# Fitting a nanobody to the strands and loops of ammonia monooxygenase

An exposed β-strand poses a double chemical problem. Its backbone offers hydrogen bonds in fixed directions, while the side chains around it form an uneven surface, oily in some places and charged in others. A binder has to match both at once. Here the strand belonged to ammonia monooxygenase from Pseudomonadota, possibly just one domain of it, and the binder was a nanobody. All structures and binding effects came from computation, not experiment.

Target sequence: MGRLSSILRNGSDGRLTWWCPGCNHSHQILTGDGEGPRWGWNGSVDKPTFTPSVLVTWKEPSDDPALAGDEQHDINRVCHSFVVDGQMQMLGDCTHPLAGQTVPIPDWPYAEGEWRDG

Starting nanobody: QVQLQESGGGLVQPGGSLRLSCAASGYTGGVLEDNWVRQAPGEGREWVSGINNDTGWTYYADSVKGRFTIARDNVKNTLYLLMDSLKSDDTAVYYCARGYLQKSKLLIDIYWGQGTQVTVSS

Predicted complex (target, then binder):
């Protein structure tokens, strides 16, 4: 388990992972049968479509070191996209510079390790 | 709720080594990937390394490849970053971050720790 294509990785329990160029890190969802919420997937490893939209939210500590330990000063971040035919349609509520743009899911920017369980 | 706490930062000379730890607590069902992210003074936040929670697959930014090693101890629910051959460019606040899928909604949350300072200077 691991590489499905140049852009898509898998794991157990229907996990699918891709690199987000807006966030500069990976996003992962669950597909298939199993417990908890699941996205639909068109089965394409090269031009995936996931349904419904993918919404990722987080809070980052403040850039000000004096405030970094104070949760009321955390920065709220959002990456919200429709993934259609291998493209990320970034919705306008994204807090990163690609908000409102459609970009392809990129090739993974880093070499995969040869060591893994399994 | 998920809580992450980094430790292990400090002042070190170039060529030195440090081990960062990130202790995770709270509910962990639907845990996705663990990552280290850093922020140097006056710079944006830079992804450093990730480990797939399921497969143990590891990956690294080019700037740290061959020098840093990400590892996870599932028994202690602790993420590590082993840093060797440190350079002044590695000076930054290092954060651990964990994604998880909410139990009842199609919503992915990423939780960040508070950060630990690494300073590399002669």
């Amino acid at each position: 388990m691991g590489r499905l294509s140049s852009i898509l990785r898998n794991g157990s329990d229907g996990r699918l992972t891709w690199w987000c160029p807006g966030c500069n890190h990976s996003h992962q969802i669950l597909t298939g049968d199993g417990e908890g919420p699941r996205w639909g997937w068109n089965g394409s490893v090269d031009k995936p479509t996931f349904t419904p939209s993918v919404l990722v939210t987080w809070k980052e500590p403040s850039d000000d070191p004096a405030l970094a330990g104070d949760e009321q000063h955390d920065i709220n971040r959002v990456c919200h996209s429709f993934v259609v035919d291998g493209q990320m349609q970034m919705l306008g509520d994204c807090t990163h510079p690609l908000a409102g743009q459609t970009v392809p899911i990129p090739d993974w920017p880093y070499a995969e390790g040869e060591w893994r369980d399994g | 709720q998920v809580q992450l706490q980094e430790s292990g930062g400090g002042l070190v000379q170039p060529g030195g080594s440090l081990r960062l730890s990130c202790a995770a607590s709270g509910y962990t069902g639907g845990v996705l990937e663990d990552n280290w992210v850093r922020q140097a003074p006056g710079e944006g936040r830079e992804w450093v390394s990730g480990i797939n929670n399921d497969t143990g697959w590891t990956y690294y930014a080019d700037s740290v490849k061959g020098r840093f090693t990400i590892a996870r101890d599932n028994v202690k629910n602790t993420l590590y970053l082993l840093m060797d051959s440190l350079k002044s460019d590695d000076t930054a606040v290092y954060y651990c971050a964990r994604g998880y899928l909410q139990k009842s909604k199609l919503l992915i949350d990423i939780y960040w720790g508070q950060g630990t300072q690494v300073t590399v200077s002669s």

Numbering runs sequentially along each chain, with no antibody scheme, and residues belong to the nanobody unless marked as the target's.

In the starting model, I108 and I110 of the CDR3 loop paired through their backbones with the target strand carrying L55 and T57. CDR1 lay against the target's R15, S26 and Q28, CDR2 reached its G11 and S12, and framework R45 formed salt bridges with its E60 and D63. Each step altered the best design so far, called the baseline, and was compared with it.

## CDR3 and neighbouring CDR2

Step 1, G99M in CDR3, was predicted to be helpful. Glycine had made no lasting contact, whereas methionine brushed the target's H25, S26 and Q28. Elsewhere, D54 gained a salt bridge to target R15, T58 a backbone hydrogen bond to target G113, and R45 a contact with target P61. Methionine may have filled space and settled the surrounding loops. It joined the baseline.

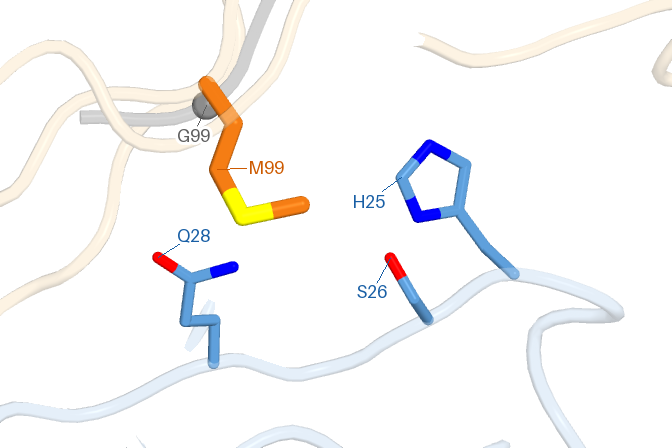
G99M, with the old side chain in gray, the new one in orange and target H25, S26 and Q28 in blue. The close-ups each come from a single predicted structure, whose polar contacts are dashed; only those that persist from model to model count as bonds in the text.

Step 2, I108W, was predicted to be very damaging. Isoleucine had rested against the target's W39 and V56 while its backbone bonded to target L55 and T57. With tryptophan, the nanobody could not be placed reliably, suggesting too little room for a double ring beside the paired strands.

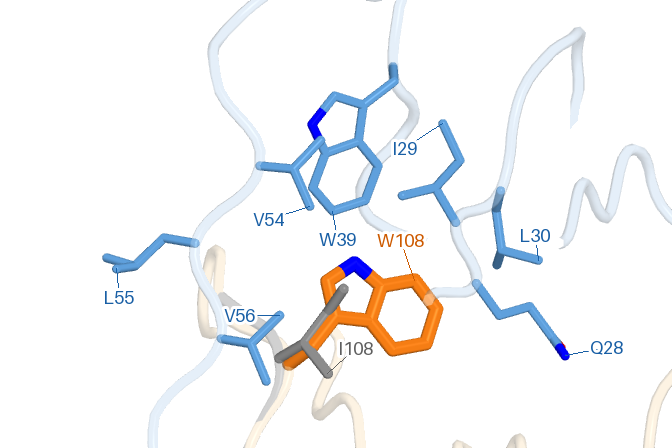
I108W laid onto the earlier design's pose, near target W39, L55 and V56.

Step 3, N52L in CDR2, was predicted to be harmless but no improvement. Asparagine had grazed the target's T17 and Q28. Leucine leaned on target M1 instead, and Y59 picked up target Y110. The trade appeared to be even, and the baseline kept N52.

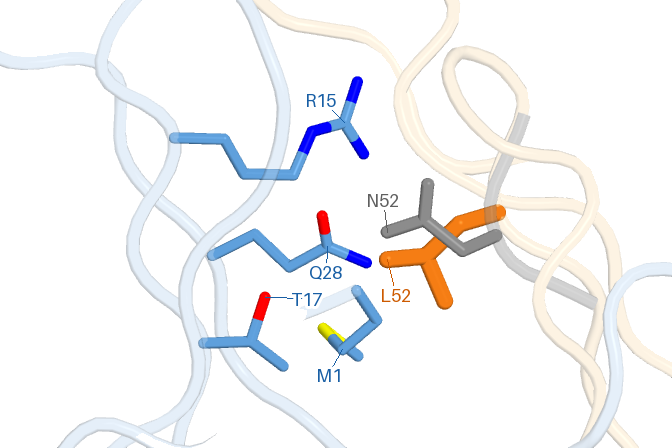
N52L with target M1, R15, T17 and Q28.

In step 4, I110A sharply decreased predicted affinity. This CDR3 isoleucine had covered the target's V56 and W58, and the alanine variant gave no dependable complex. Alanine can form the same backbone hydrogen bonds, so the likely loss was the nonpolar bulk supporting them.

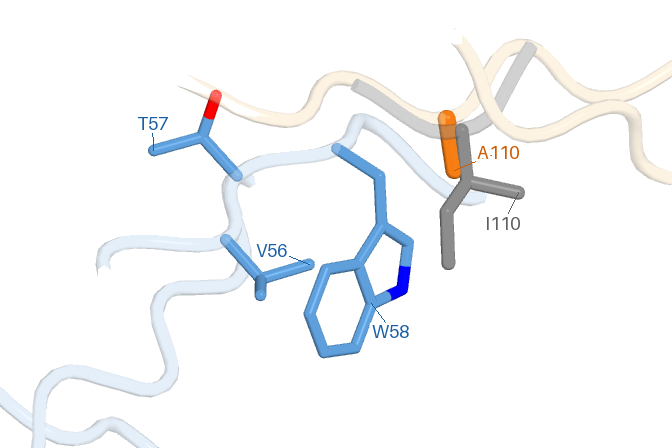
I110A beside target V56, T57 and W58.

Step 5, K105W, was expected to reduce affinity greatly. Lysine had only skimmed the target's P37, yet tryptophan left the binding arrangement uncertain. So faint a contact does not explain the result, although a bulky ring might have disturbed the shape of CDR3.

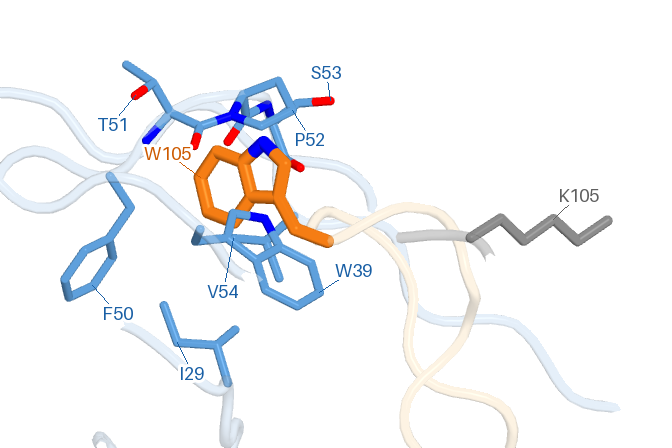
K105W laid onto the earlier design's pose, near target W39, F50 and P52.

Step 6, G56W in CDR2, was predicted to be advantageous. Glycine had been just within reach of the target's E114 and W115, while tryptophan lay against its R116 and G118. A broad ring can cover both backbone and the long arginine side chain, which probably suited this end of the target. W56 was carried forward.

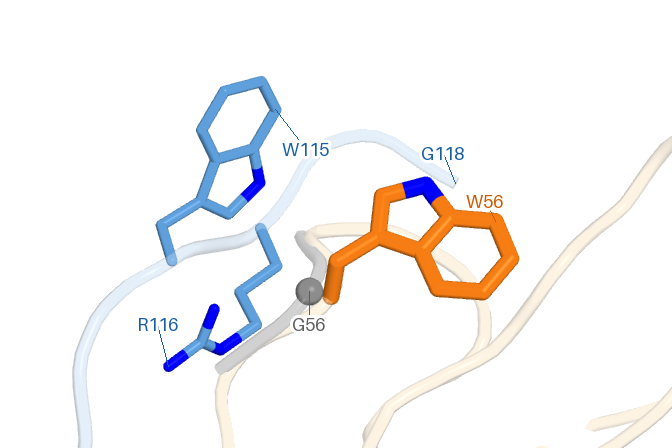
G56W with target W115, R116 and G118.

## CDR1, CDR2 and the paired strand

Step 7, N35P in CDR1, was predicted to be very harmful. Asparagine's light touch on target H25 disappeared. V31 gained a backbone hydrogen bond to target R15, but D54 lost its salt bridge to that arginine. Proline restricts the backbone and lacks an amide hydrogen, so it may have distorted the base of the loop.

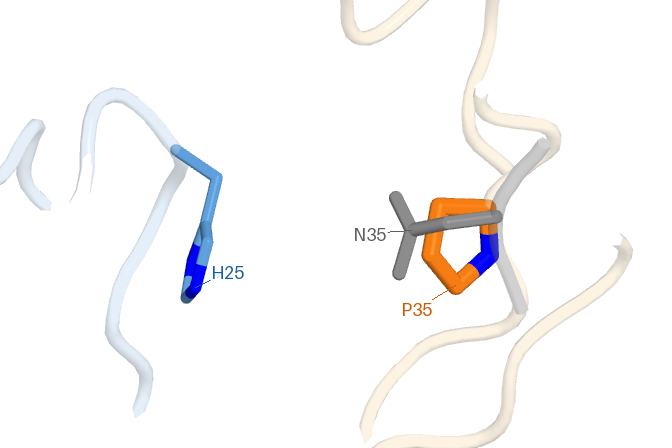
N35P and target H25.

Step 8, L107P in CDR3, was far inferior by the score. Leucine had sat against the target's L55, and with proline no convincing bound structure emerged. Position 107 adjoins the strand-pairing segment, so proline plausibly cost both a hydrophobic contact and the backbone geometry needed for pairing.

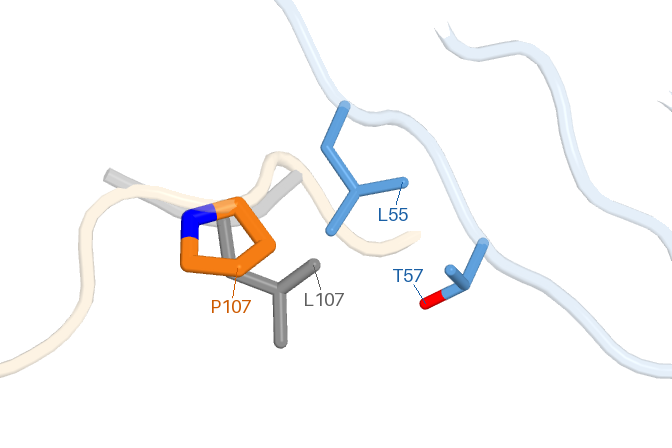
L107P beside target L55 and T57.

Step 9, D54L/W56D, strongly decreased predicted affinity. D54 had hydrogen-bonded to the target's S12 and paired with its positively charged R15, while W56 had covered target R116 and G118. The variant had no reliable placement. Leucine cannot supply aspartate's polar side-chain bonds, and aspartate lacks tryptophan's surface, so either change could have been responsible.

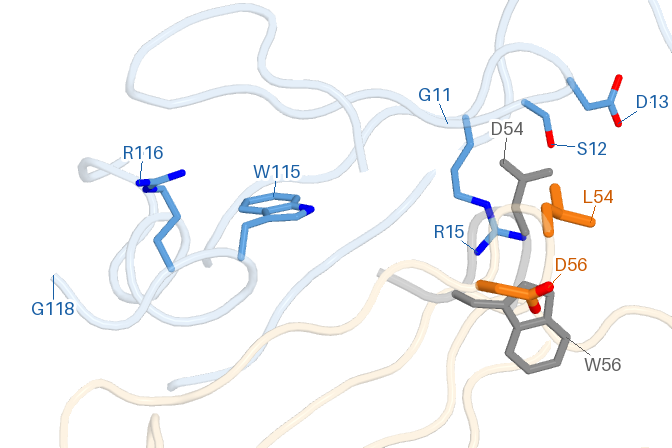
D54L/W56D with target S12, R15, R116 and G118.

Step 10, L32Y/I108Q, was predicted to be highly damaging. L32 in CDR1 had rested on target Q28, and I108 on target W39 and V56. The modelled complex became uncertain. A larger ring at 32 or a polar amide at 108 could each have fitted poorly, and this step could not separate them.

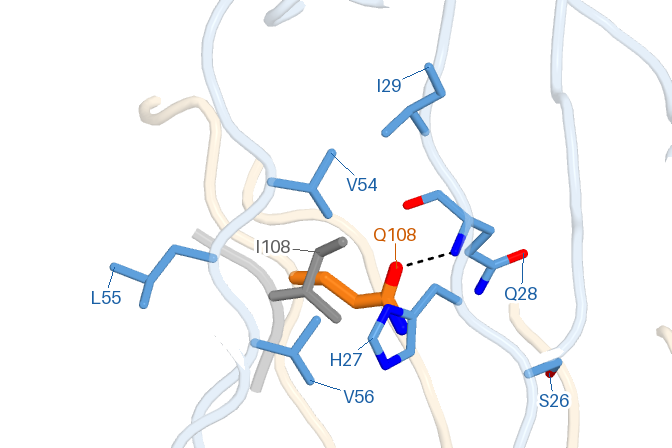
I108Q near target Q28, V54, L55 and V56.

Step 11, I108Y, was expected to reduce affinity substantially. No trustworthy arrangement replaced isoleucine's fit against the target's W39 and V56. Tyrosine is smaller than tryptophan, but its rigid ring was probably still too long for the space.

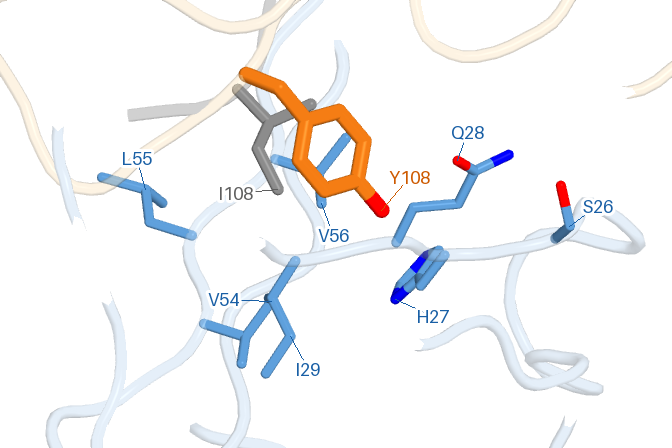
I108Y near target Q28, I29, V54 and V56.

Step 12, I110Y, was predicted to be harmful, though less so than alanine had been. Tyrosine kept the backbone bond to target T57 and the contact with target W58, but exchanged target V56 for H25. Together, the variants suggested that position 110 needed bulk, preferably in isoleucine's compact shape.

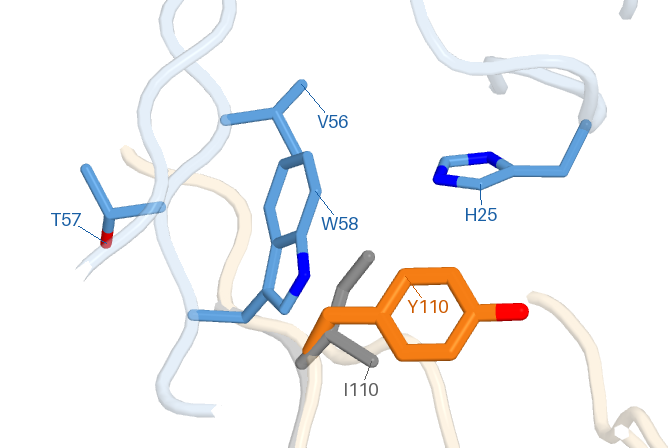
I110Y with target H25, V56, T57 and W58.

In step 13, N35Y/I108P greatly decreased predicted affinity. N35 had lightly met target H25, I108 had bonded to the target strand, and the variant found no credible position. Proline at 108 removes an amide hydrogen used in strand pairing, making it a likely culprit, but tyrosine at 35 may have contributed.

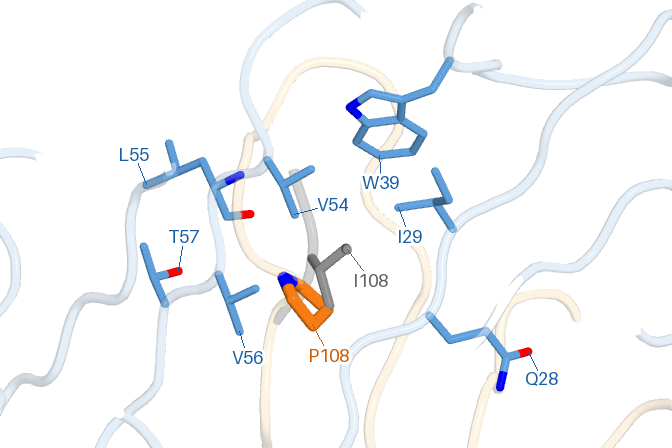
I108P laid onto the earlier design's pose, near target W39, L55, V56 and T57.

Step 14, T58N/I108F, was far inferior by the score. T58 in CDR2 had bonded to target G113 through its backbone, which asparagine could in principle also do. The complex could not be modelled with confidence. Crowding of target W39 and V56 by phenylalanine would fit the other aromatic results at 108, although that change was not tested alone.

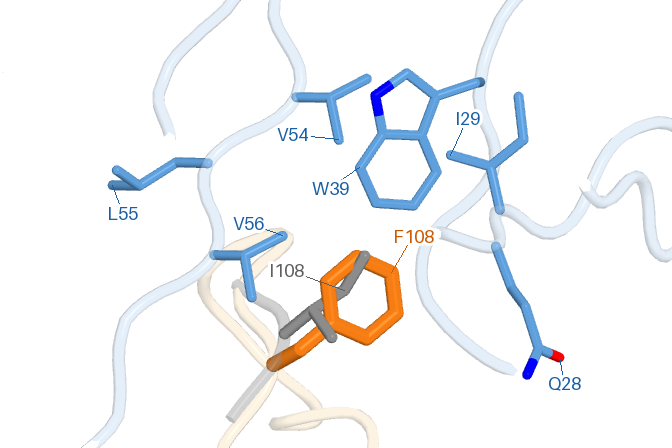
I108F near target I29, W39, V54 and V56.

## Around the CDR2 and CDR3 turns

Step 15, T55P/S104W, was expected to enhance affinity. Threonine in CDR2 had contacted target M1, and proline added target G11 and W115. In CDR3, tryptophan merely brushed target P37, as serine had. D54 gave up its salt bridge but gained backbone hydrogen bonds to target S12 and R15, and T58 gained one to target E114. Proline may have steadied a favorable turn, but neither change was isolated. Both entered the baseline.

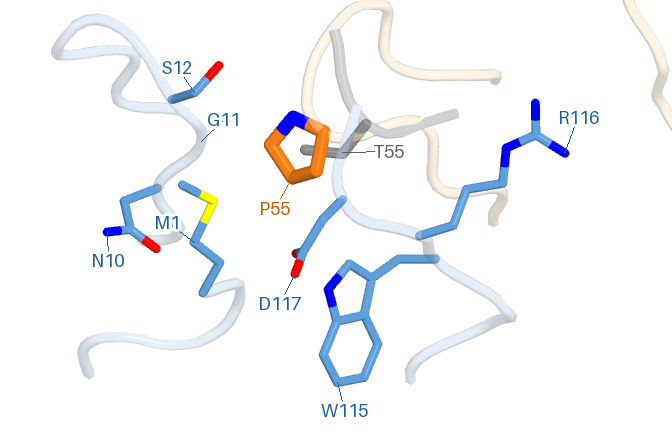
T55P with target M1, G11, S12 and W115.

Step 16, N53H/L106F, increased predicted affinity. Histidine, like asparagine, only grazed target R15, to which V31 gained a backbone hydrogen bond. Phenylalanine kept leucine's partners, the target's P37, R38, W39 and P52. Aromatic rings often sit well against proline and tryptophan, but the contacts did not reveal which change mattered. Both were kept.

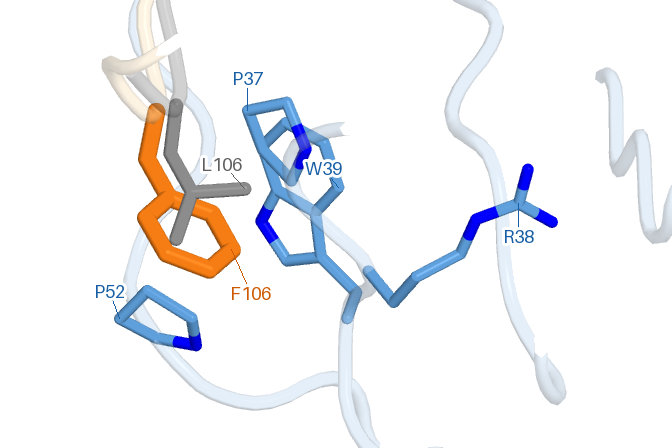
L106F with target P37, R38, W39 and P52.

Step 17, I108Q alone, was predicted to be very harmful. Glutamine preserved the strand pairing and the contact with target V56, and even hydrogen-bonded to the backbone of target Q28, but it lost target W39. D54 regained its salt bridge and I110 reached target H25, while V31, L32 and N35 lost contacts with target R15, L30 and H25, respectively. The new hydrogen bond apparently could not repay the cost of putting a polar group in an oily site.

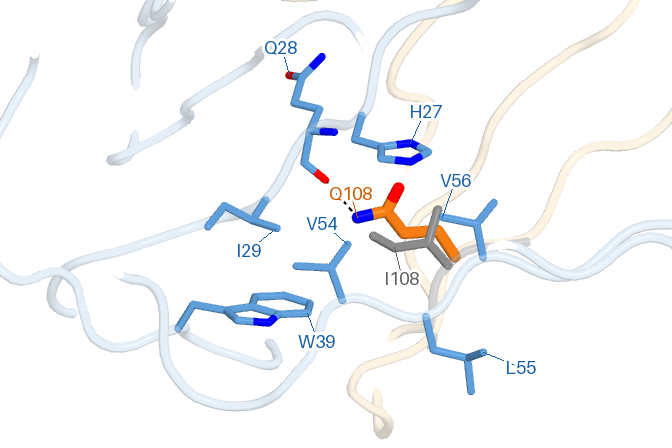
I108Q with target Q28, W39, L55 and V56.

## The whole interface

The best design was the baseline from step 16, carrying N53H/T55P/G56W/G99M/S104W/L106F. It was far superior to the start by the score, and its interface was predicted with confidence.

Final nanobody: QVQLQESGGGLVQPGGSLRLSCAASGYTGGVLEDNWVRQAPGEGREWVSGINHDPWWTYYADSVKGRFTIARDNVKNTLYLLMDSLKSDDTAVYYCARMYLQKWKFLIDIYWGQGTQVTVSS

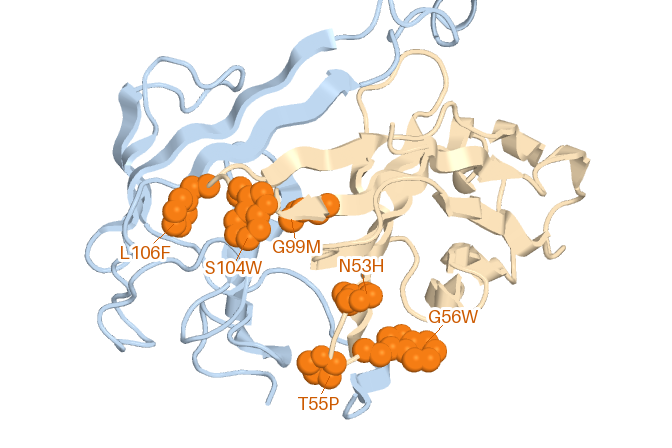
The final complex, with the target in pale blue, the nanobody in pale orange and side chains that differ from the start as orange spheres.

The predictions favored a CDR3 that paired with the target's L55–T57 strand and covered its W39, V56 and W58 with branched, nonpolar side chains. Isoleucine outperformed everything tried at 108 and 110. Leucine at 107 and phenylalanine at 106 extended that hydrophobic surface, and methionine was preferred to glycine at 99.

In CDR2, they favored tryptophan at 56 against target R116, in a loop with proline at 55 and a hydrogen-bonding aspartate at 54 facing target S12. Support for P55, F106 and D54 came only from paired changes. Framework R45, W47 and W112 supplied charged and aromatic contacts but were never varied.

The predicted liabilities were a ring or polar amide at 108, alanine or tyrosine at 110, tryptophan at 105, and proline at 35 or 107. Added bulk was favored at certain surrounding positions, provided the close fit along the strand stayed intact.